# Varying a minibinder against holo-[acyl-carrier-protein] synthase

The target is holo-[acyl-carrier-protein] synthase from Micrococcales.

Target sequence: MMSSVVTTGVDLVDCARIARMLKEDTTFMDLAFTAAEQEDSKADPARLGARWAGKEAAMKALGQGIGAIAPLDIEIRRSENGAPTLELSGSAKARAHELGITDWSVALSHEGGFAVAFVIMMKGGLGV

Starting binder: SNRKSMSMAEAEPLIQIGLKALKKAKEKGNEEEVKELKDLLKSIGFFSEEEFKEKLNEIIEKHQ

The two are predicted to dock like this:
Amino acid sequence: MMSSVVTTGVDLVDCARIARMLKEDTTFMDLAFTAAEQEDSKADPARLGARWAGKEAAMKALGQGIGAIAPLDIEIRRSENGAPTLELSGSAKARAHELGITDWSVALSHEGGFAVAFVIMMKGGLGV
Amino acid sequence: SNRKSMSMAEAEPLIQIGLKALKKAKEKGNEEEVKELKDLLKSIGFFSEEEFKEKLNEIIEKHQ
């Protein structure tokens, strides 16, 4: 039973694995990443790997994965200040609503061919 | 909802199998098969693992 106002997810991705899927067929790019994410990443496997990890981390925080949440409904952008932002739409936003989640944030990093994403989500209404 | 779902790590092998099938369909020049495989792959967010495998096999068998 979940009793906290916070749910989290973390994921670590081998960016070479992402690069290999991209080489197999360009359809992977379009099924996994929005046009805006593709624009922001410029085909860089580290940037794309971080976003793939971010989508998985968000799904973990929401407690549902592919089949219930579409990867394109989780979008990781950059703000003007360079910080990553997490945007939920469609199936992901519906799931967040079911859980009472009103706020979310993402952190990304990459090093040594791996990318990591950490997502935190917060329920509203407790004490407010 | 509590629909059966898979992690992205569980989905990756299915995506890879689908992408390989798509490549073969393009090499054969089977435009109908290519369209069906692209639609299936882009719709992966709507299928359980079992549903995706079933639909993938149906497309491949239809176009053998």
């Amino acid at each position: 039973m979940m009793s906290s106002v916070v749910t989290t997810g973390v994921d670590l991705v081998d960016c070479a694995r992402i690069a290999r899927m991209l080489k197999e067929d360009t359809t992977f790019m379009d099924l996994a990443f929005t046009a805006a994410e593709q624009e922001d990443s410029k085909a860089d496997p580290a940037r794309l790997g971080a976003r793939w990890a971010g989508k998985e981390a968000a799904m973990k925080a929401l407690g549902q994965g592919i089949g219930a949440i579409a990867p394109l409904d989780i979008e990781i952008r950059r703000s003007e200040n360079g910080a990553p932002t997490l945007e939920l739409s469609g199936s992901a936003k519906a799931r967040a609503h079911e859980l009472g989640i009103t706020d979310w944030s993402v952190a990304l990093s990459h090093e040594g061919g791996f990318a990591v994403a950490f997502v935190i989500m917060m329920k509203g209404g407790l004490g407010v | 909802s509590n629909r059966k779902s898979m992690s992205m790590a569980e989905a990756e092998p299915l995506i890879q199998i689908g992408l390989k099938a798509l490549k073969k369909a393009k090499e054969k020049g089977n435009e109908e098969e290519v369209k069906e495989l692209k639609d299936l792959l882009k719709s992966i967010g709507f299928f359980s693992e079992e549903e995706f495998k079933e639909k993938l096999n149906e497309i491949i068998e239809k176009h053998q």

All structures and effects on binding here are computed estimates, untested by experiment.

## Trial 1: E12N

The starting binder is the first template. Its E12, in helix 1, forms a salt bridge with target R17, hydrogen-bonds to target W52 and rests against target M21. The E12N variant's predicted affinity falls sharply, and it cannot be placed reliably on the target. Shorter and uncharged, asparagine probably cannot preserve those polar links.

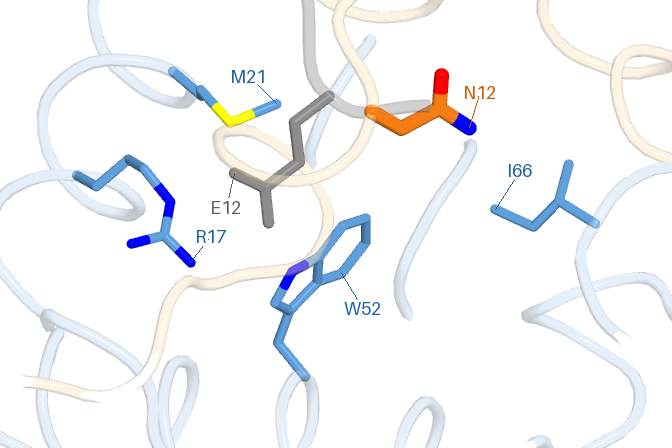
E12N laid onto the template's pose, with the old side chain gray, the new one orange, and target R17, M21, W52 and I66 blue. The close-ups each come from a single predicted structure, whose polar contacts are dashed; the discussion ignores those that don't recur across predictions.

## Trial 2: F47Y

Binder loop residue F47 grazes target I66 and G67. If F47Y is introduced, binding is expected to stay about the same, so the template stands. Tyrosine only brushes target G67, and its hydroxyl apparently adds little.

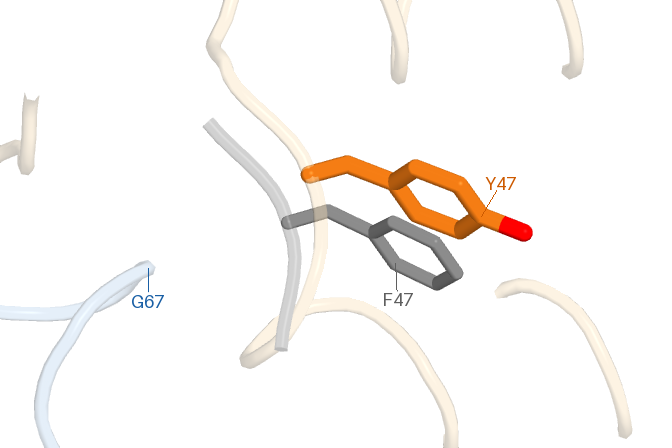
F47Y beside target G67.

## Trial 3: A11S and E12Q

In helix 1, binder A11 lies against target I66, while E12 engages target R17, M21 and W52. With both mutations, the modeled complex is less stable, and neither is kept. No dependable pose emerges. Losing the charge, adding a hydroxyl beside a nonpolar residue, or both may be responsible.

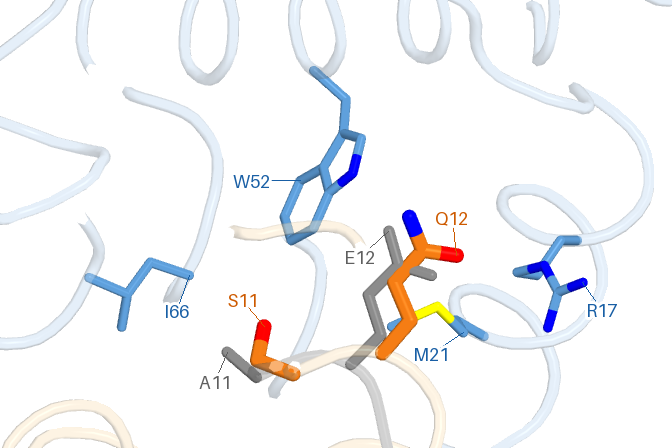
A11S and E12Q with target R17, M21, W52 and I66.

## Trial 4: M8I

Binder M8, in helix 1, nestles among target W52, K55, E56, M59 and I66, and its backbone hydrogen-bonds to that glutamate. With M8I in place, predicted binding roughly matches that of the template, which is retained. Isoleucine preserves all these contacts, suggesting that the pocket accepts another hydrophobic side chain of similar size.

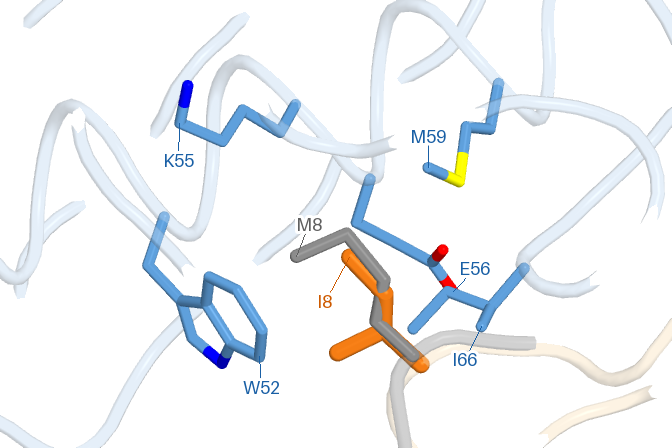
M8I among target W52, K55, E56, M59 and I66.

## Trial 5: E12N and L22S

Binder E12 pairs with target R17, and L22, farther along helix 1, leans on target D25 and T27. The prediction for this pair is a large impairment, with no trustworthy pose, and it is dropped. E12N alone already carries a large penalty, so the effect of L22S is unknown.

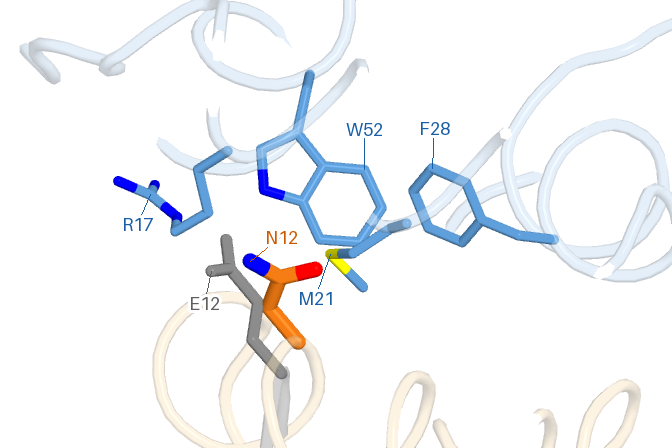
E12N laid onto the template's pose, near target R17, M21, F28 and W52.

## Trial 6: F46H and S48T

Consider binder F46, in helix 2, and S48, in the following loop, both of which skim target G67. Together the mutations help predicted binding, and this variant becomes the template.

Both new residues still only skim target G67, while binder E12 loses its packing against target R17 but keeps the salt bridge. The contacts do not explain the gain, and neither mutation can be credited alone.

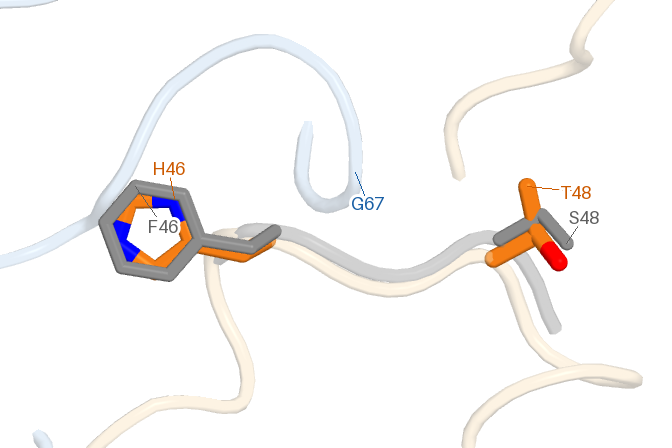
F46H and S48T near target G67.

## Trial 7: M8S and E12Q

Binder M8 fills its pocket, now also reaching target P71, and E12 bridges to target R17. The double variant's computed affinity decreases greatly, and it is discarded. Its placement is uncertain, but serine probably underfills the pocket while glutamine gives up the charge pairing.

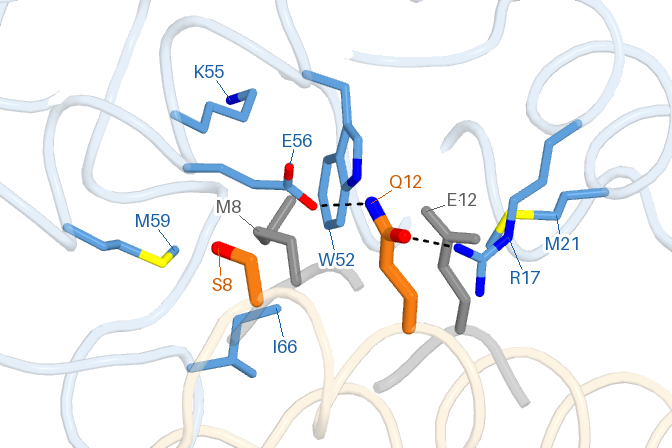
M8S and E12Q with target R17, M21, W52, K55, E56, M59 and I66.

## Trial 8: A9Q and L56F

Neither binder A9, in helix 1, nor binder L56, in helix 3, touches the target consistently. If both mutations are introduced, binding is predicted to improve, so both enter the template.

Q9 lightly meets target E56, and binder F56 still has no lasting target contact. Better packing within the binder is conceivable, but the contacts offer no clear explanation and the two effects cannot be separated.

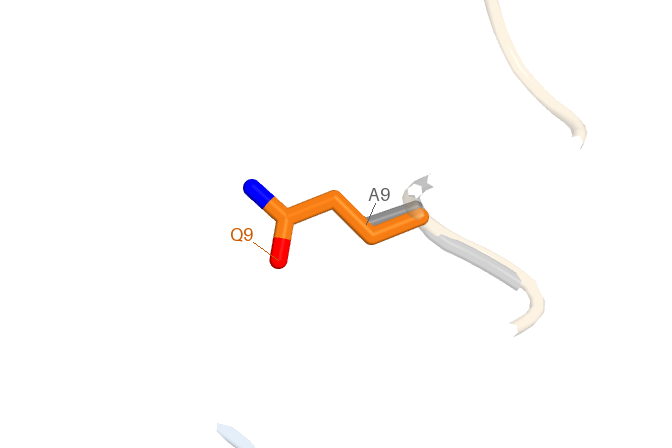
A9Q, with no target residue close enough to be drawn.

## Trial 9: Q16M

Binder Q16, in helix 1, sits against target M21. Once the binder acquires Q16M, the modeled complex is more stable, and the mutation joins the template. Methionine keeps that contact and also reaches target E24. Its flexible, nonpolar chain probably suits the target's methionine and the glutamate's hydrocarbon stem better than an amide does.

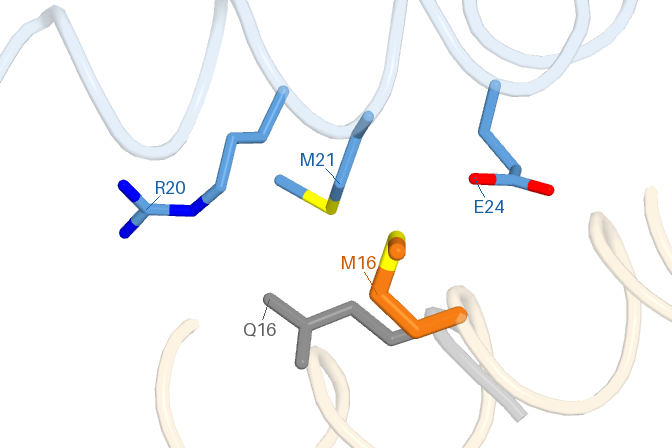
Q16M with target R20, M21 and E24.

## Trial 10: M6F

Binder M6, in the loop before helix 1, holds target I66 through packing and a hydrogen bond between backbones. With M6F in place, computed binding is about the same, and the template keeps methionine. Both interactions persist, so the ring seems an adequate substitute.

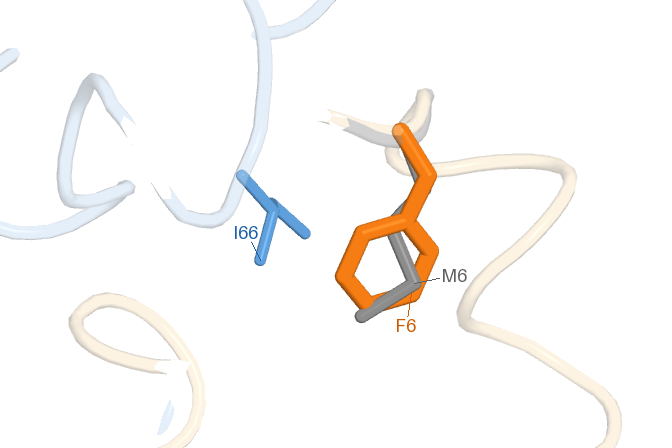
M6F beside target I66.

## Trial 11: M8K and H46L

Binder M8 occupies the pocket around target W52, M59 and I66, whereas H46 only brushes target G67 and A70. The forecast is a severe impairment, and the template stands. No reliable pose is found. Burying lysine's charge in a largely nonpolar pocket is the likelier cause, though H46L may contribute.

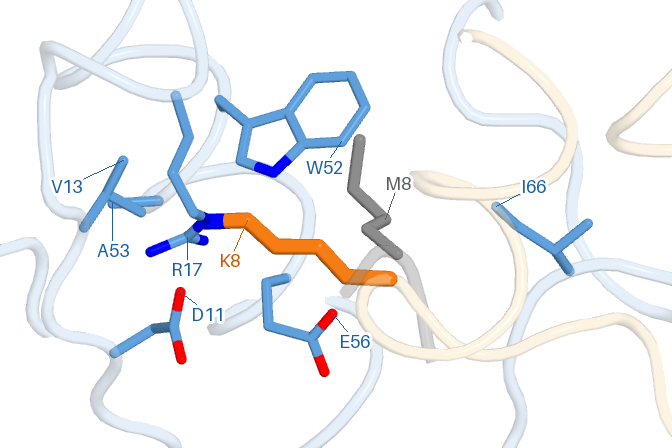
M8K laid onto the template's pose, with target residues including R17, W52, E56 and I66.

## Trial 12: S7E and L19K

Take binder loop residue S7, which grazes target E56 and I66, and helix 1 residue L19, which lies against target M21, E24, D25 and F28. These mutations badly hurt predicted binding and are not kept.

E7 puts a negative charge near target E56. K19 gains a salt bridge with target D25 and hydrogen bonds to the backbone of target M21 and K23, but retains only the M21 part of leucine's packing. Binder M16, K20 and L22 also lose contacts, although binder I15 and I44 gain some. Repulsion and lost packing plausibly outweigh the new bonds.

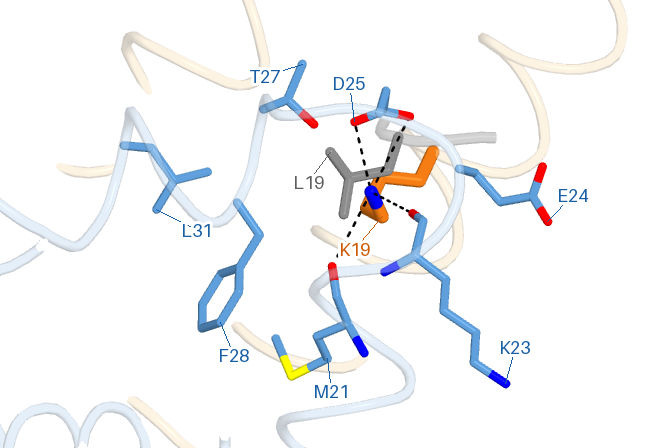
L19K with target residues including M21, K23, E24, D25 and F28.

## Trial 13: K20L and L22G

In helix 1, binder K20 rests on target E24, and L22 on target D25 and T27. The variant's predicted affinity drops steeply, and it is set aside. Its pose is unresolved. Glycine removes a packing side chain and may loosen the helix, while K20L removes a positive charge beside an acidic patch. Either could matter.

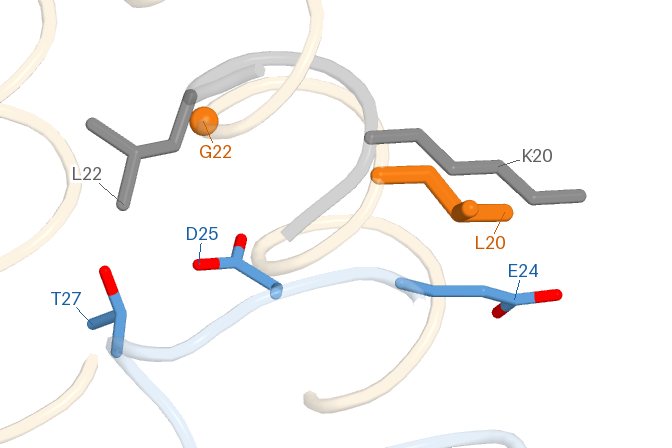
K20L and L22G with target E24, D25 and T27.

## Trial 14: S5Q and F47L

Binder loop residue S5 touches target G65 and hydrogen-bonds to its backbone, while F47 skims target I66 and G67. If both mutations are made, binding is expected to change little, so the template stays.

Q5 keeps the hydrogen bond and adds contacts with target Q64 and A68. L47 remains peripheral, and binder K42 loses its packing against target D30. These shifts may be minor or may cancel out.

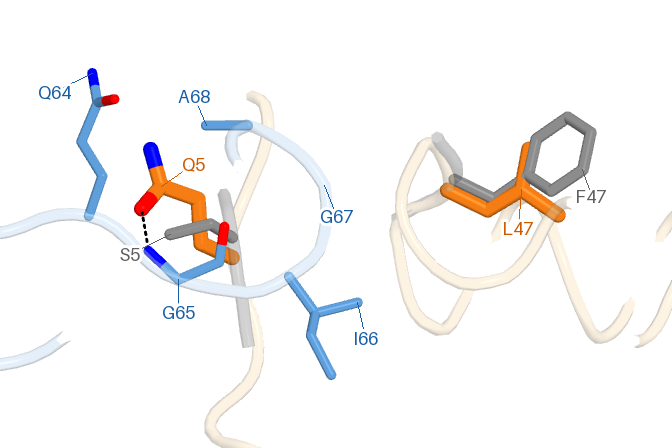
S5Q and F47L along target Q64, G65, I66, G67 and A68.

## Trial 15: S5N

Here binder S5, the partner of target G65, changes alone. Assuming the binder acquires S5N, the modeled complex is about as stable as before, and serine stays. Asparagine retains the hydrogen bond and also meets target Q64, G67 and A68. As with glutamine, extra contact along this loop seems to bring little.

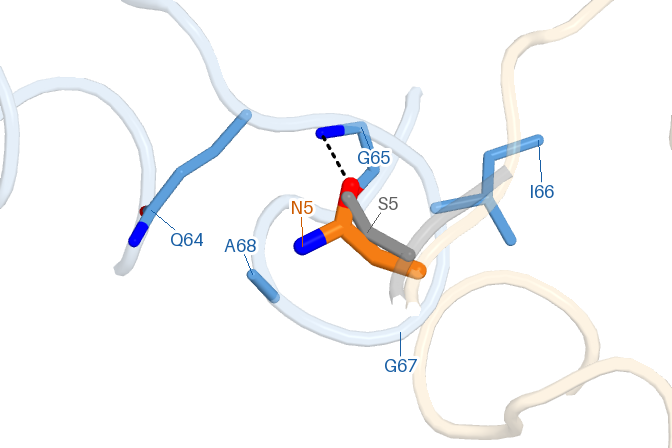
S5N along target Q64, G65, I66, G67 and A68.

## Trial 16: M6T and K20H

Binder M6 lies against target I66, and K20 against target E24. With both mutations in place, predicted binding is weaker than for the template, which is kept.

T6 preserves the backbone bond but loses the packing, while H20 adds a hydrogen bond to target E24. Binder I15 gains contact with target F28 and W52, and M8 loses target P71. Reduced packing at position 6 may be the cost, but K20H cannot be excluded.

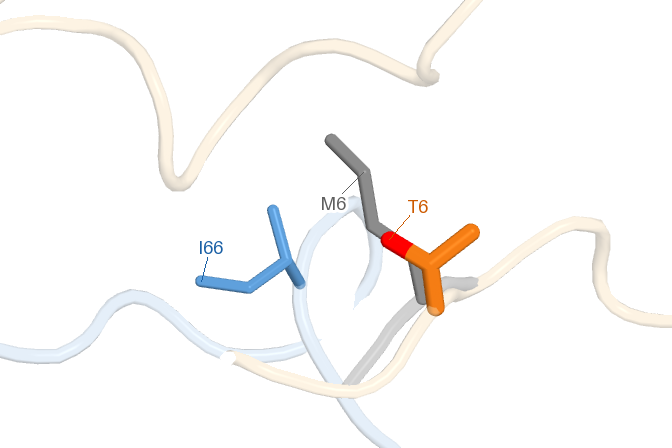
M6T beside target I66.

## Trial 17: M6V

Valine replaces binder M6, shortening the side chain that meets target I66. The predicted result is an impairment, so methionine stays.

Valine keeps both the packing and the backbone bond. Binder Q9 gains a backbone hydrogen bond to target E56 and A11 meets target I66, but M8 and K42 lose their packing against target P71 and D30, respectively. The contacts give no clear cause, though the binder may sit slightly differently.

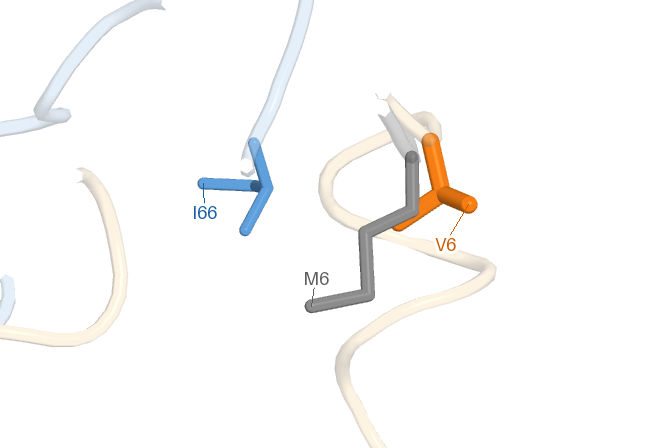
M6V beside target I66.

## Trial 18: M6L

Now consider leucine in place of binder M6, against target I66. It hurts predicted binding and is not adopted. The backbone bond survives, but packing against target I66 is lost, as is that of binder K42 against target D30. Methionine and phenylalanine may offer a reach that the shorter, branched leucine, valine and threonine lack.

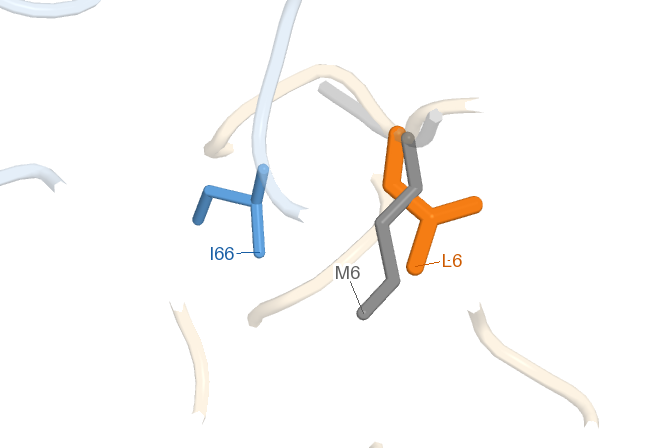
M6L beside target I66.

## The resulting design

The best design is the template from trial 9, carrying A9Q, Q16M, F46H, S48T and L56F. Its predicted binding is far better than the starting binder's, and its interface is modeled with confidence.

Final binder: SNRKSMSMQEAEPLIMIGLKALKKAKEKGNEEEVKELKDLLKSIGHFTEEEFKEKFNEIIEKHQ

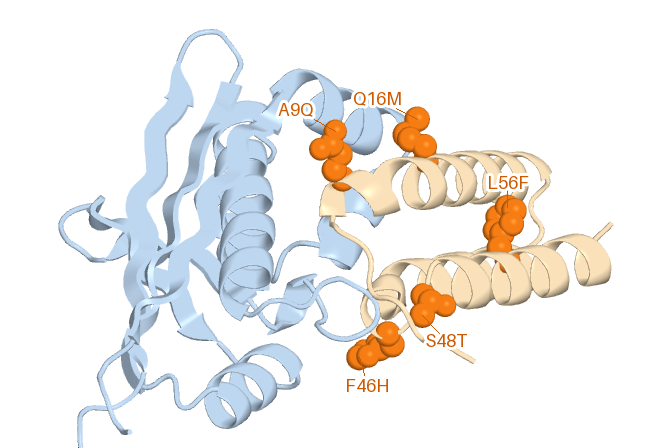
The whole final complex, with the target pale blue, the binder pale orange, and side chains that differ from the start as orange spheres.

## What this target wants from a binder

The predictions favor an interface carried by binder helix 1. Position 8 suits methionine or isoleucine, filling the pocket around target W52, M59 and I66. Position 12 calls for glutamate to engage target R17 and W52. Methionine at 16, against target M21 and E24, gives the only gain traced to a single mutation. The best model also keeps binder I15, L19 and L22 for nonpolar packing, with lysines at 20, 26 and 42 facing target E24, D25 and D30.

The backbones of binder residues 6 and 45 hydrogen-bond to target I66 and G67, and position 6 favors methionine or phenylalanine. Binder positions 5 and 47 tolerate the substitutions tried. F46H with S48T, and A9Q with L56F, are supported only as pairs.

The predictions argue against asparagine at 12 and valine or leucine at 6. Less directly, paired mutations warn against glutamine at 12, polar or charged residues at 8 and 19, small residues at 22, and a negative charge beside target E56. Added contacts alone do not ensure better predicted binding.